# Editing a nanobody against a Frankiaceae CopG family regulator

The target was a CopG family transcriptional regulator from Frankiaceae.

Target sequence: MAVQTEIPRERVSYYLSKPIIDAVERLTLELSLELGKRVTKADVVDGLLTLGLDQRAKLVREIRKSKGL

Starting nanobody, numbered sequentially along the chain: QVQLQESGGGLVQAGGSLRLSCAGSGRLSRLDLIAWFRQAPGKEREFVSSILVSKDSTVYRDSVKGRFTIARDNAANAVYLQMNSLKPEDTAVYYCAAYDKSLNSHYWGQGTQVTVSS

Computed backbone of the complex, before any changes:
Amino acid sequence: MAVQTEIPRERVSYYLSKPIIDAVERLTLELSLELGKRVTKADVVDGLLTLGLDQRAKLVREIRKSKGL
Amino acid sequence: QVQLQESGGGLVQAGGSLRLSCAGSGRLSRLDLIAWFRQAPGKEREFVSSILVSKDSTVYRDSVKGRFTIARDNAANAVYLQMNSLKPEDTAVYYCAAYDKSLNSHYWGQGTQVTVSS
């Protein structure tokens, strides 16, 4: 069964901290193993952002922390 | 191309320890990720721990952090899971698994039973 979304994708770039970059790379390997299918960095990033975009209060708290506020 | 075989499971009292071993028929050092999963009766298989082969860096599910340790031994061509302070909730079949990114190949062992009695 192949169910594919028709949501368009575009290439974008962000300047990220090294620990986040490393975590995404690890997750691609772990999830590829766990799901038994190739998982890309794009899949991981889309998934993480999807989980996080409605977490406004938690996001404000994290940004305050990273900026020492 | 790689066959994985777990060993070291058994029956243990709560608070006890076990060390699981995962031996490979091919060189484990050529793989990208080696991991332990577990499955309790009536539950979905769940991630326990992984080690990135290139960096020897490790990750643990929260419920085992501080109690379990994953490690590689290249000379023995094996990966271990040291399980301390075992709880009845740790009762499951434990599976060794590995991923080869270049071949997009997944390898799973047959599992070893761990039973923790109260």
């Amino acid at each position: 069964m192949a169910v594919q979304t028709e949501i368009p994708r575009e290439r974008v770039s962000y300047y990220l901290s090294k620990p986040i970059i490393d975590a995404v790379e690890r997750l691609t390997l772990e999830l590829s193993l766990e799901l038994g299918k190739r998982v890309t960095k794009a899949d991981v990033v889309d998934g993480l952002l999807t989980l996080g975009l409605d977490q406004r209060a938690k996001l404000v708290r994290e940004i305050r922390k990273s900026k020492g506020l | 191309q790689v066959q994985l075989q777990e060993s070291g499971g058994g029956l243990v009292q709560a608070g006890g320890s076990l060390r699981l071993s995962c031996a490979g028929s091919g060189r484990l050092s050529r793989l990208d990720l080696i991991a332990w999963f577990r499955q309790a009766p009536g539950k979905e298989r769940e991630f326990v721990s992984s080690i990135l082969v290139s960096k020897d860096s490790t990750v643990y599910r929260d419920s085992v952090k501080g109690r379990f340790t994953i490690a590689r031994d290249n000379a023995a061509n094996a990966v271990y899971l040291q399980m301390n302070s075992l709880k009845p909730e740790d009762t499951a079949v434990y599976y060794c698994a590995a991923y080869d990114k270049s071949l997009n190949s997944h390898y799973w062992g047959q599992g070893t039973q761990v039973t923790v009695s109260s």

All structures and binding effects here were computed rather than measured, and may be mistaken.

## Round 1: L33P

L33P replaced the binder's Leu33, a CDR1 residue that lay against Leu29, Glu30 and Leu33 of the target helix. The edit was computed to be unfavorable, and the starting design remained the current lead.

No reliable pose emerged. Proline has less reach than leucine and constrains the backbone, either of which could have disturbed this contact.

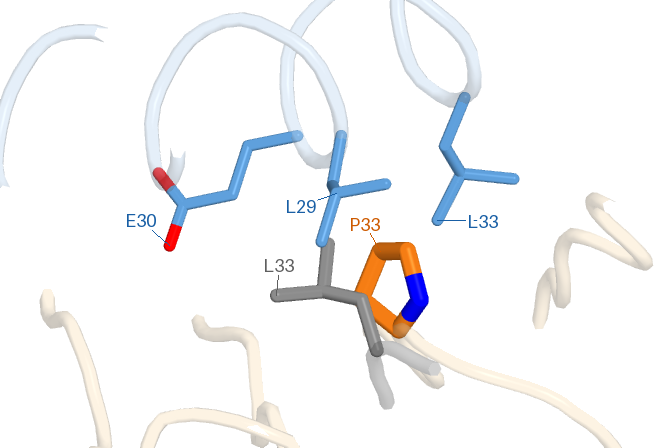
L33P beside target Leu29, Glu30 and Leu33, with the old side chain gray, the new one orange and target residues blue. Throughout, dashed lines are the polar contacts of just the one model drawn; the text follows the consensus of the predictions, so the two can differ.

## Round 2: A98I and N104W

Both edits fell in CDR3, where Ala98 grazed target Leu33 and Asn104 rested against target Arg38. The pair came out behind in the prediction.

The variant could not be placed with confidence. Both side chains had grown, so crowding was plausible, but it could not be assigned to either.

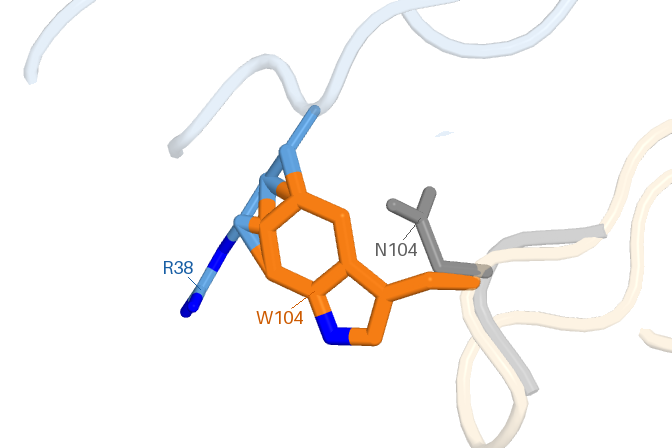
N104W with target Arg38.

## Round 3: V59L

V59L lengthened a CDR2 side chain that packed against target Arg26. Predicted affinity was essentially unchanged, and the edit was not kept.

Leu59 only brushed target Arg26 and Glu30. The binder's Phe47 and Ser50 stopped packing against Glu30, and its Lys55 lost a salt bridge to target Asp22. Why these losses had no apparent cost was unclear.

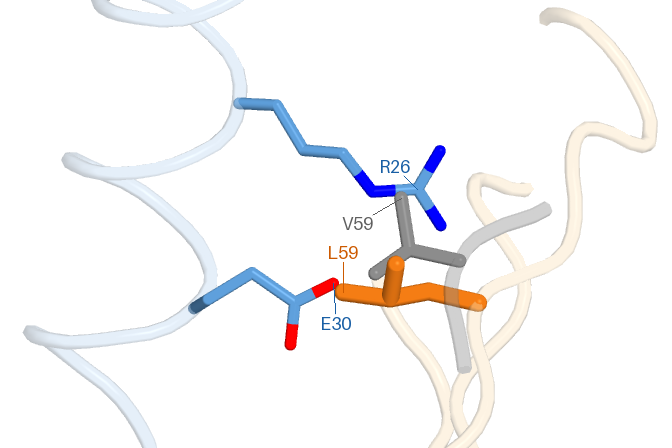
V59L with target Arg26 and Glu30.

## Round 4: A98K and Y99S

These edits changed neighbors in CDR3: Ala98, at the fringe of target Leu33, and Tyr99, which covered target Leu29, Ser32 and Leu33. The variant underperformed badly in silico.

It had no dependable pose. Serine probably left the hydrophobic patch uncovered, while lysine brought bulk and charge beside it. Either could have accounted for the drop.

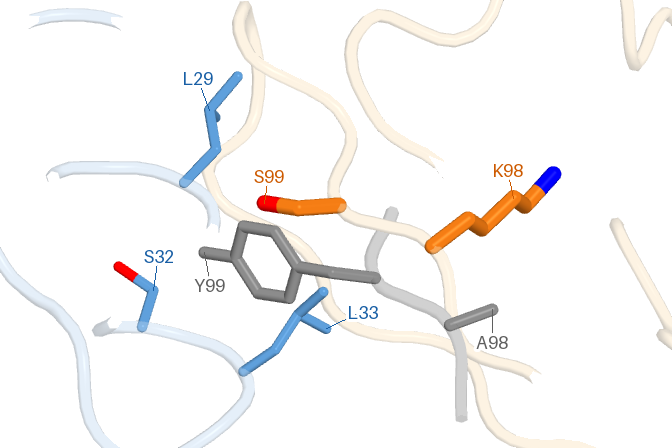
Y99S and A98K with target Leu29, Ser32 and Leu33.

## Round 5: L33F

L33F put an aromatic ring in place of the binder leucine that met target Leu29, Glu30 and Leu33. Predicted affinity was much lower.

The binding geometry was left uncertain. Since phenylalanine is also hydrophobic, the likelier problem was shape, with a broad, rigid ring fitting poorly against the helix.

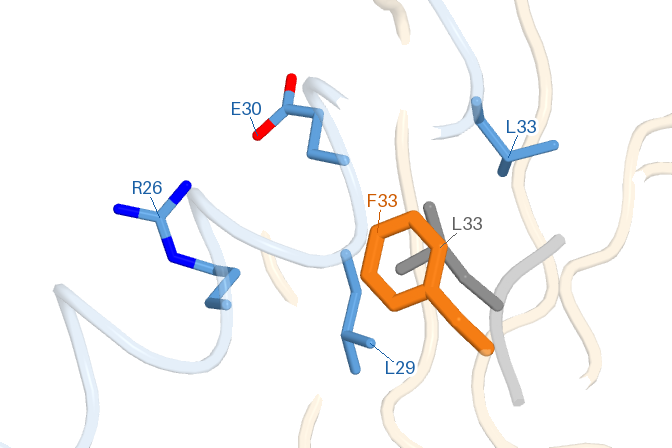
L33F with target Arg26, Leu29, Glu30 and Leu33.

## Round 6: V59H

V59H returned to the CDR2 valine lying against target Arg26. This variant came out ahead in the prediction and became the current lead.

His59 still packed against Arg26, while the binder's Ser50 and Ser57 gave up their hydrogen bonds to it. A neutral imidazole can both lie against a guanidinium group and accept a hydrogen bond from it, and later models of this design showed such a bond. That combination may have suited arginine better than a purely aliphatic neighbor did.

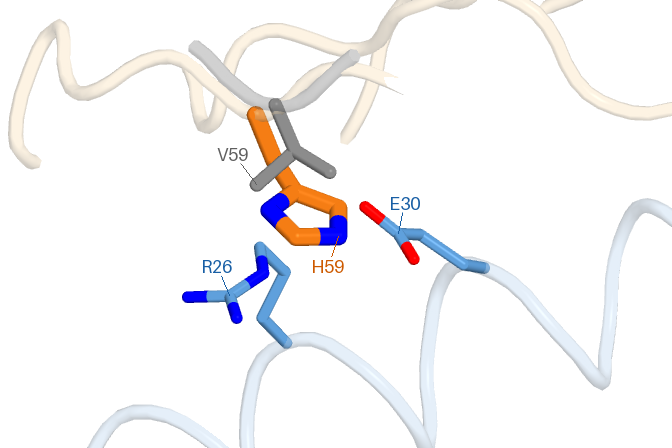
V59H with target Arg26 and Glu30.

## Round 7: H106R

In the current lead, His106 of CDR3 hydrogen-bonded to the backbone of target Ser32 and packed against target Leu33 and Gly36. H106R was computed to be favorable and was carried forward alongside V59H.

Arg106 kept those contacts and reached target Lys37, packing against it and hydrogen-bonding to its backbone. The binder's Lys101 also gained a backbone hydrogen bond with target Arg38. Helix ends tend to expose carbonyl oxygens, and a long side chain rich in donors probably suited the point where this helix gave way to a loop, despite the positive charges nearby.

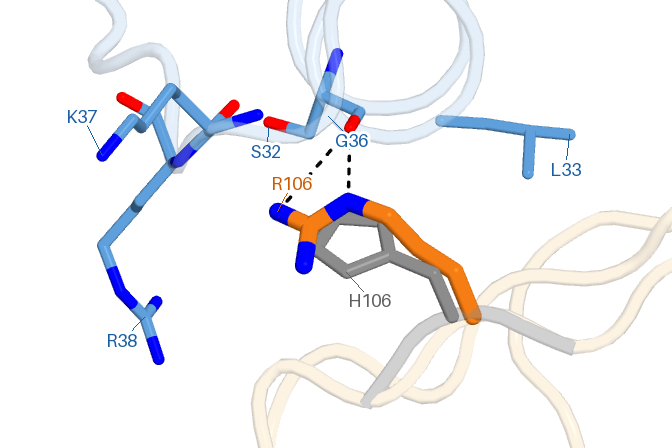
H106R with target Ser32, Leu33, Gly36, Lys37 and Arg38.

## Round 8: L33V and Y99M

These edits altered two binder residues that shared target Leu29 and Leu33. The binder's Leu33 also touched target Glu30, and Tyr99 touched target Ser32. Together the edits came out far behind in the prediction.

Val33 no longer reached Glu30, and Met99 lost Leu29. The binder's Lys101 and Asn104 let go of target Arg38, and its Trp108 left target Leu33. Thinning both side chains seemed to loosen the wider interface, though their shares could not be separated.

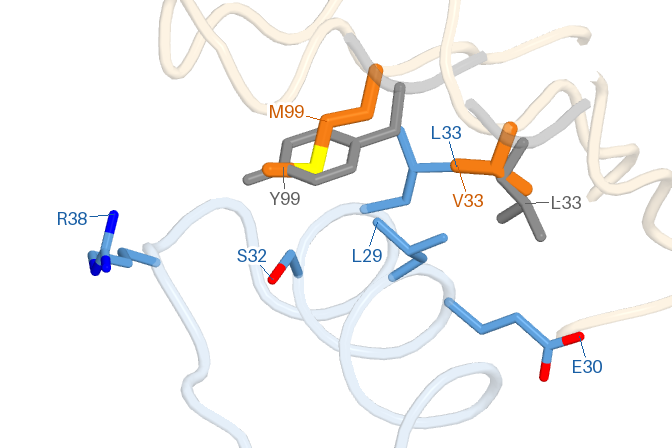
Y99M and L33V with target Leu29, Glu30, Ser32, Leu33 and Arg38.

## Round 9: H59E and Y99I

H59E replaced the histidine that packed against and hydrogen-bonded to target Arg26, while Y99I removed the ring over target Leu29, Ser32 and Leu33. The combination was computed to be strongly unfavorable.

Glu59 touched Arg26 but formed no salt bridge, and the binder's Ser50 and Ser57 resumed their hydrogen bonds to that arginine. Ile99 missed Ser32, the binder's Asp32 left Leu29, and Lys101 and Asn104 again lost target Arg38. That last loss echoed round 8, suggesting that the tyrosine helped position CDR3, although neither round tested it alone.

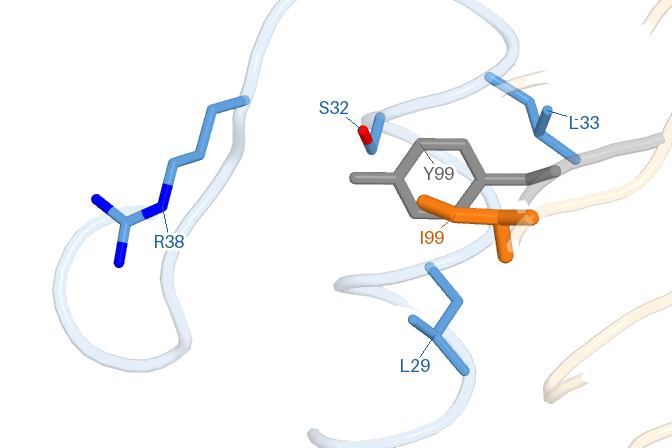
Y99I with target Leu29, Ser32, Leu33 and Arg38.

## Round 10: A97F

A97F enlarged a CDR3 alanine that sat directly against target Leu33. It underperformed in silico by a wide margin.

No trustworthy pose was found. If a methyl group already reached the target, there was probably no room for a phenyl ring.

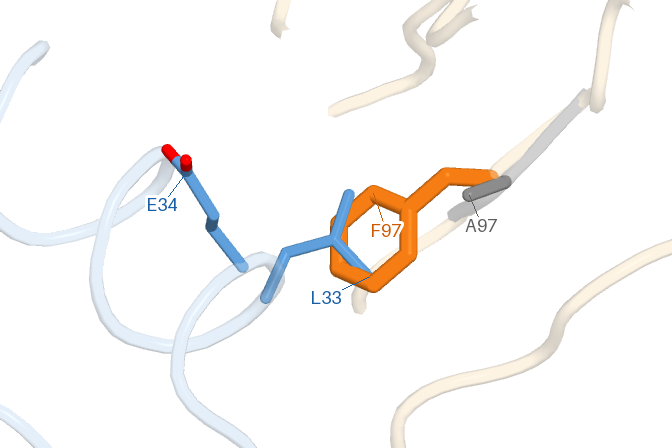
A97F, laid onto the earlier design's pose, with target Leu33 and Glu34.

## Round 11: S102R and R106A

In CDR3, Ser102 only skimmed target Arg38, whereas Arg106 bonded to the backbone of target Ser32 and Lys37 and packed against Leu33, Gly36 and Lys37. With S102R and R106A, predicted affinity was lower.

Arg102 found no stable partner, Ala106 kept only a faint touch on target Leu33, and the backbone bond between the binder's Lys101 and Arg38 disappeared. Losing the Arg106 interactions was the simplest explanation, though a new positive charge near Arg38 may have contributed.

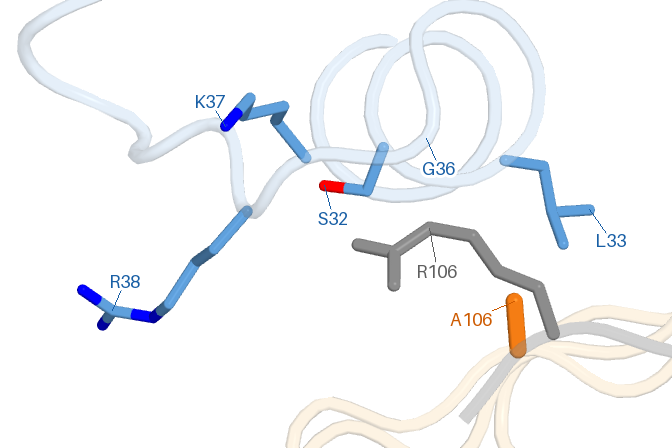
R106A with target Ser32, Leu33, Gly36, Lys37 and Arg38.

## Round 12: K55Y and A98W

K55Y removed a CDR2 lysine that formed salt bridges with target Asp22 and Glu25 while sitting near the like charge of target Lys18. A98W enlarged the alanine bordering target Leu33. The prediction put this variant far behind the current lead.

Tyr55 made only glancing contact with Glu25, and Trp98 did no more with Leu33 than alanine had. The lost salt bridges and poorly accommodated bulk were both credible causes.

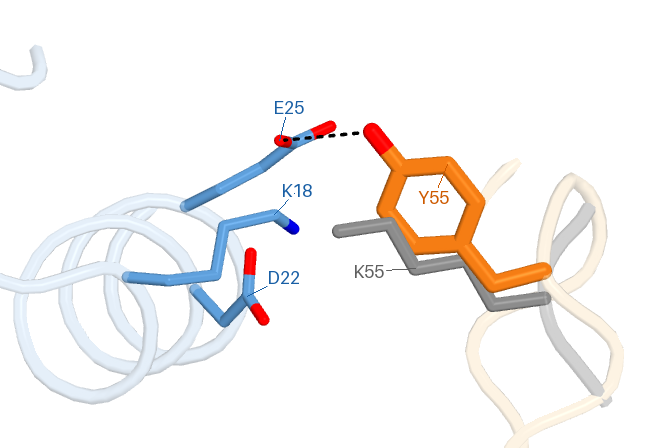
K55Y with target Lys18, Asp22 and Glu25.

## Round 13: A98L

A98L changed only the CDR3 alanine that lightly touched target Leu33. It was computed to be unfavorable.

Leu98 remained just as marginal a contact, so the interface did not explain the decline. The larger side chain may have disturbed the nanobody's own packing at the base of CDR3, which would fit the earlier variants here too.

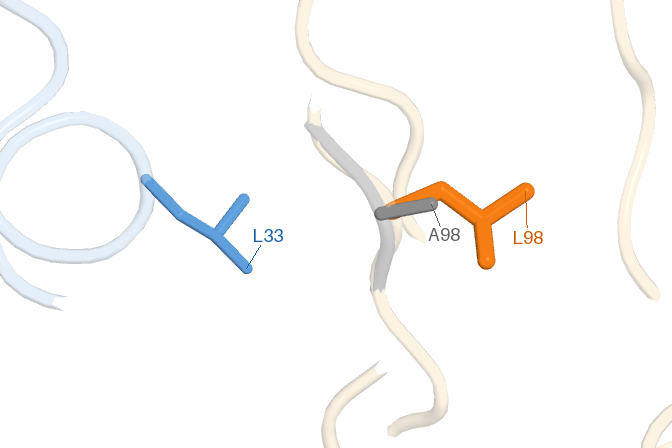
A98L with target Leu33.

## Round 14: A97V and R106K

A97V added bulk to the alanine against target Leu33. R106K exchanged the arginine that gripped the target backbone at Ser32 and Lys37 for another basic residue. Predicted affinity fell sharply.

The complex did not settle into a convincing pose. Valine may have crowded the site, as suspected for phenylalanine, and lysine may have been unable to bridge backbone groups as a guanidinium can. The paired edits left both possibilities open.

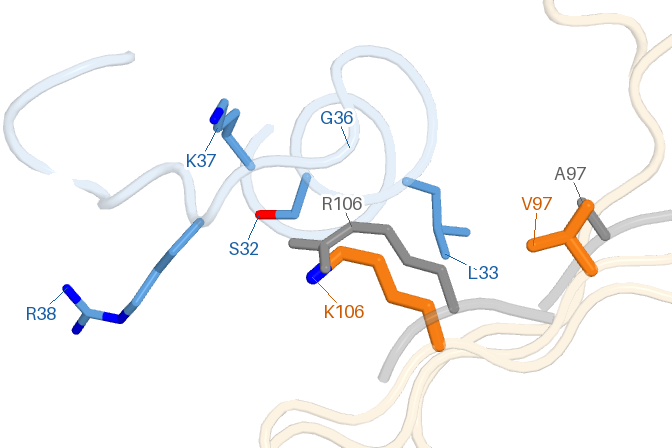
R106K and A97V with target Ser32, Leu33, Gly36, Lys37 and Arg38.

## Round 15: L33I and A98E

L33I moved the branch point of the binder side chain facing target Leu29, Glu30 and Leu33, and A98E placed an acid at the edge of that same target Leu33. The pair was computed to be highly unfavorable.

Ile33 retained Leu29 and Glu30 but lost target Leu33, which Glu98 scarcely touched. Leucine's exact shape may have mattered, but a charge in a cramped site could also have explained the result.

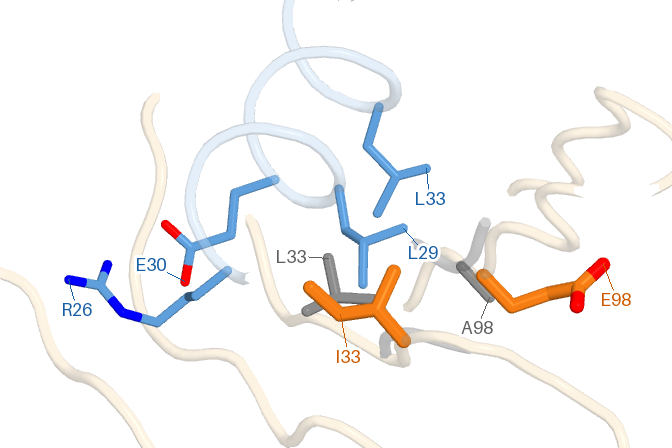
L33I and A98E with target Arg26, Leu29, Glu30 and Leu33.

## Round 16: L33N and L52A

L33N made the binder's contact with target Leu29, Glu30 and Leu33 polar, while L52A trimmed a CDR2 leucine resting on target Arg26. This design underperformed severely in silico.

Asn33 held only Leu29, and Ala52 lost Arg26 and merely brushed Leu29. Both edits removed nonpolar surface from the helix face, which probably explained their joint cost.

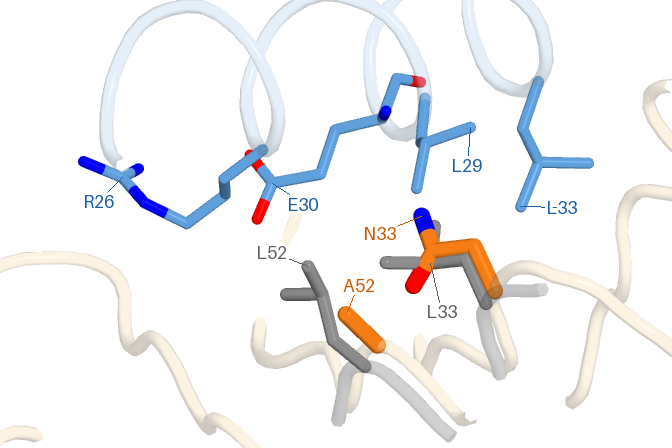
L33N and L52A with target Arg26, Leu29, Glu30 and Leu33.

## Round 17: L52V and L103R

L52V shortened the CDR2 leucine on target Arg26, and L103R changed a CDR3 leucine that had no persistent target contact. The variant outperformed the current lead in silico and replaced it, joining both edits to V59H and H106R.

Val52 packed against target Leu29 as well as Arg26, while Arg103 still had no steady partner. Valine may have been compact enough to settle between those residues while keeping the reach that alanine lacked. Arg103 could have helped indirectly, however, so neither edit could take the credit alone.

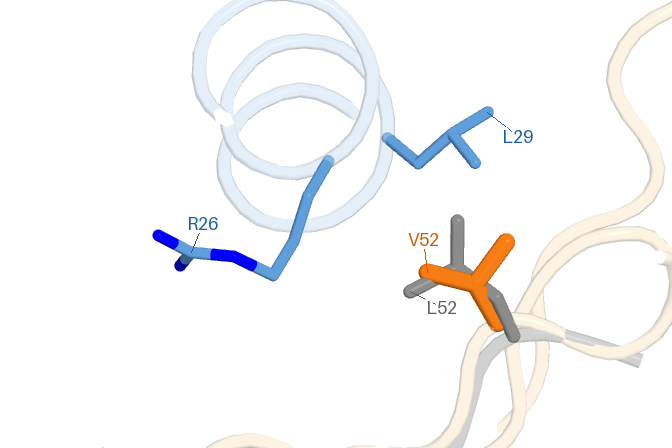
L52V with target Arg26 and Leu29.

## Round 18: D32F

D32F substituted a hydrophobic ring for the CDR1 aspartate that lay against target Leu29. It came out behind in the prediction.

Phe32 packed against the same leucine without gaining another partner, and the binder's Lys101 lost its backbone hydrogen bond with target Arg38. The ring may have nudged CDR3, or the aspartate may have helped organize the binder's loops.

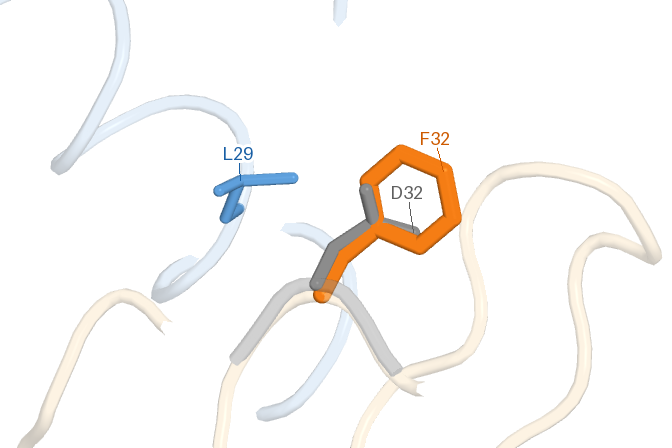
D32F with target Leu29.

## Round 19: Y99M

Y99M was now made alone, replacing the CDR3 tyrosine that covered target Leu29 and Ser32 in the current lead. Predicted affinity was far lower, and the edit was dropped.

The pose shifted, and Met99 left Leu29 to lie against target Ser32, Leu33, Gly36 and Lys37. The binder's Ala35 gained target Leu33, and its Arg103 packed against target Arg38 and made a backbone-to-backbone hydrogen bond with it. Meanwhile, the binder's Asp32, Leu33 and Phe37 lost target Leu29, Glu30 and Glu34, respectively. The flat ring had probably helped keep the nanobody in register on the helix, and the new loop contacts did not seem to compensate.

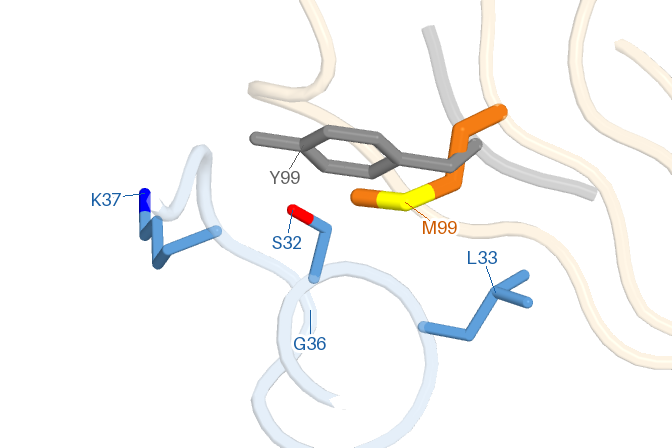
Y99M, with the old binder laid onto the new pose, beside target Ser32, Leu33, Gly36 and Lys37.

## The resulting design

The best design overall came from round 17 and carried L52V, V59H, L103R and H106R. It came out far ahead of the starting nanobody in the prediction, although confidence in its modelled interface was only moderate.

Final sequence: QVQLQESGGGLVQAGGSLRLSCAGSGRLSRLDLIAWFRQAPGKEREFVSSIVVSKDSTHYRDSVKGRFTIARDNAANAVYLQMNSLKPEDTAVYYCAAYDKSRNSRYWGQGTQVTVSS

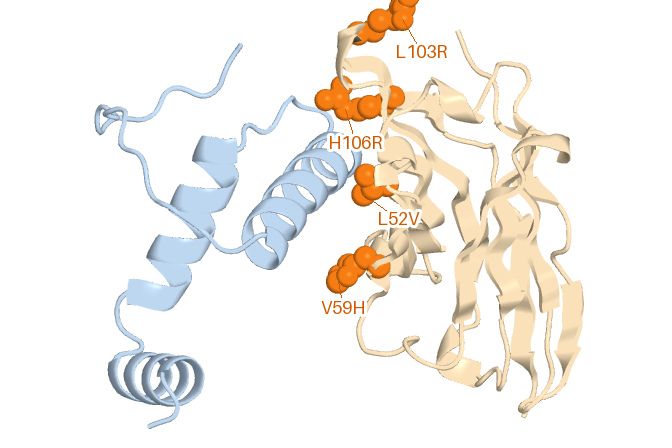
The whole final complex, with the target pale blue, the binder pale orange and side chains that differ from the start as orange spheres.

## What this target wants from a binder

The predictions favored a close hydrophobic fit over target Leu29 and Leu33. On the binder, that meant leucine at 33, tyrosine at 99 and alanine at 97, supported by framework Phe37 and Trp108 against target Leu33. Alanine was also preferred at 98, although it hardly touched the target.

Along the polar part of the helix, the predictions favored binder His59 for packing and hydrogen bonding with target Arg26, while Phe47 and Ser50 met target Glu30. The best design also had a compact Val52 between target Arg26 and Leu29, and a positive Lys55 facing target Asp22 and Glu25, though neither position was tested alone. Beyond the helix, the predictions favored binder Arg106 reaching the backbone of target Ser32 and Lys37, with Lys101 and Asn104 holding target Arg38.

The changes to avoid, on these predictions, were extra bulk at binder positions 97 and 98, phenylalanine at 32, and replacement of Leu33 or Tyr99, even by another hydrophobic residue. Variants lacking Lys55 or Arg106 after round 7 also fell behind, always with a second edit present. Shape and well-placed hydrogen bonds appeared to matter more than added hydrophobic surface.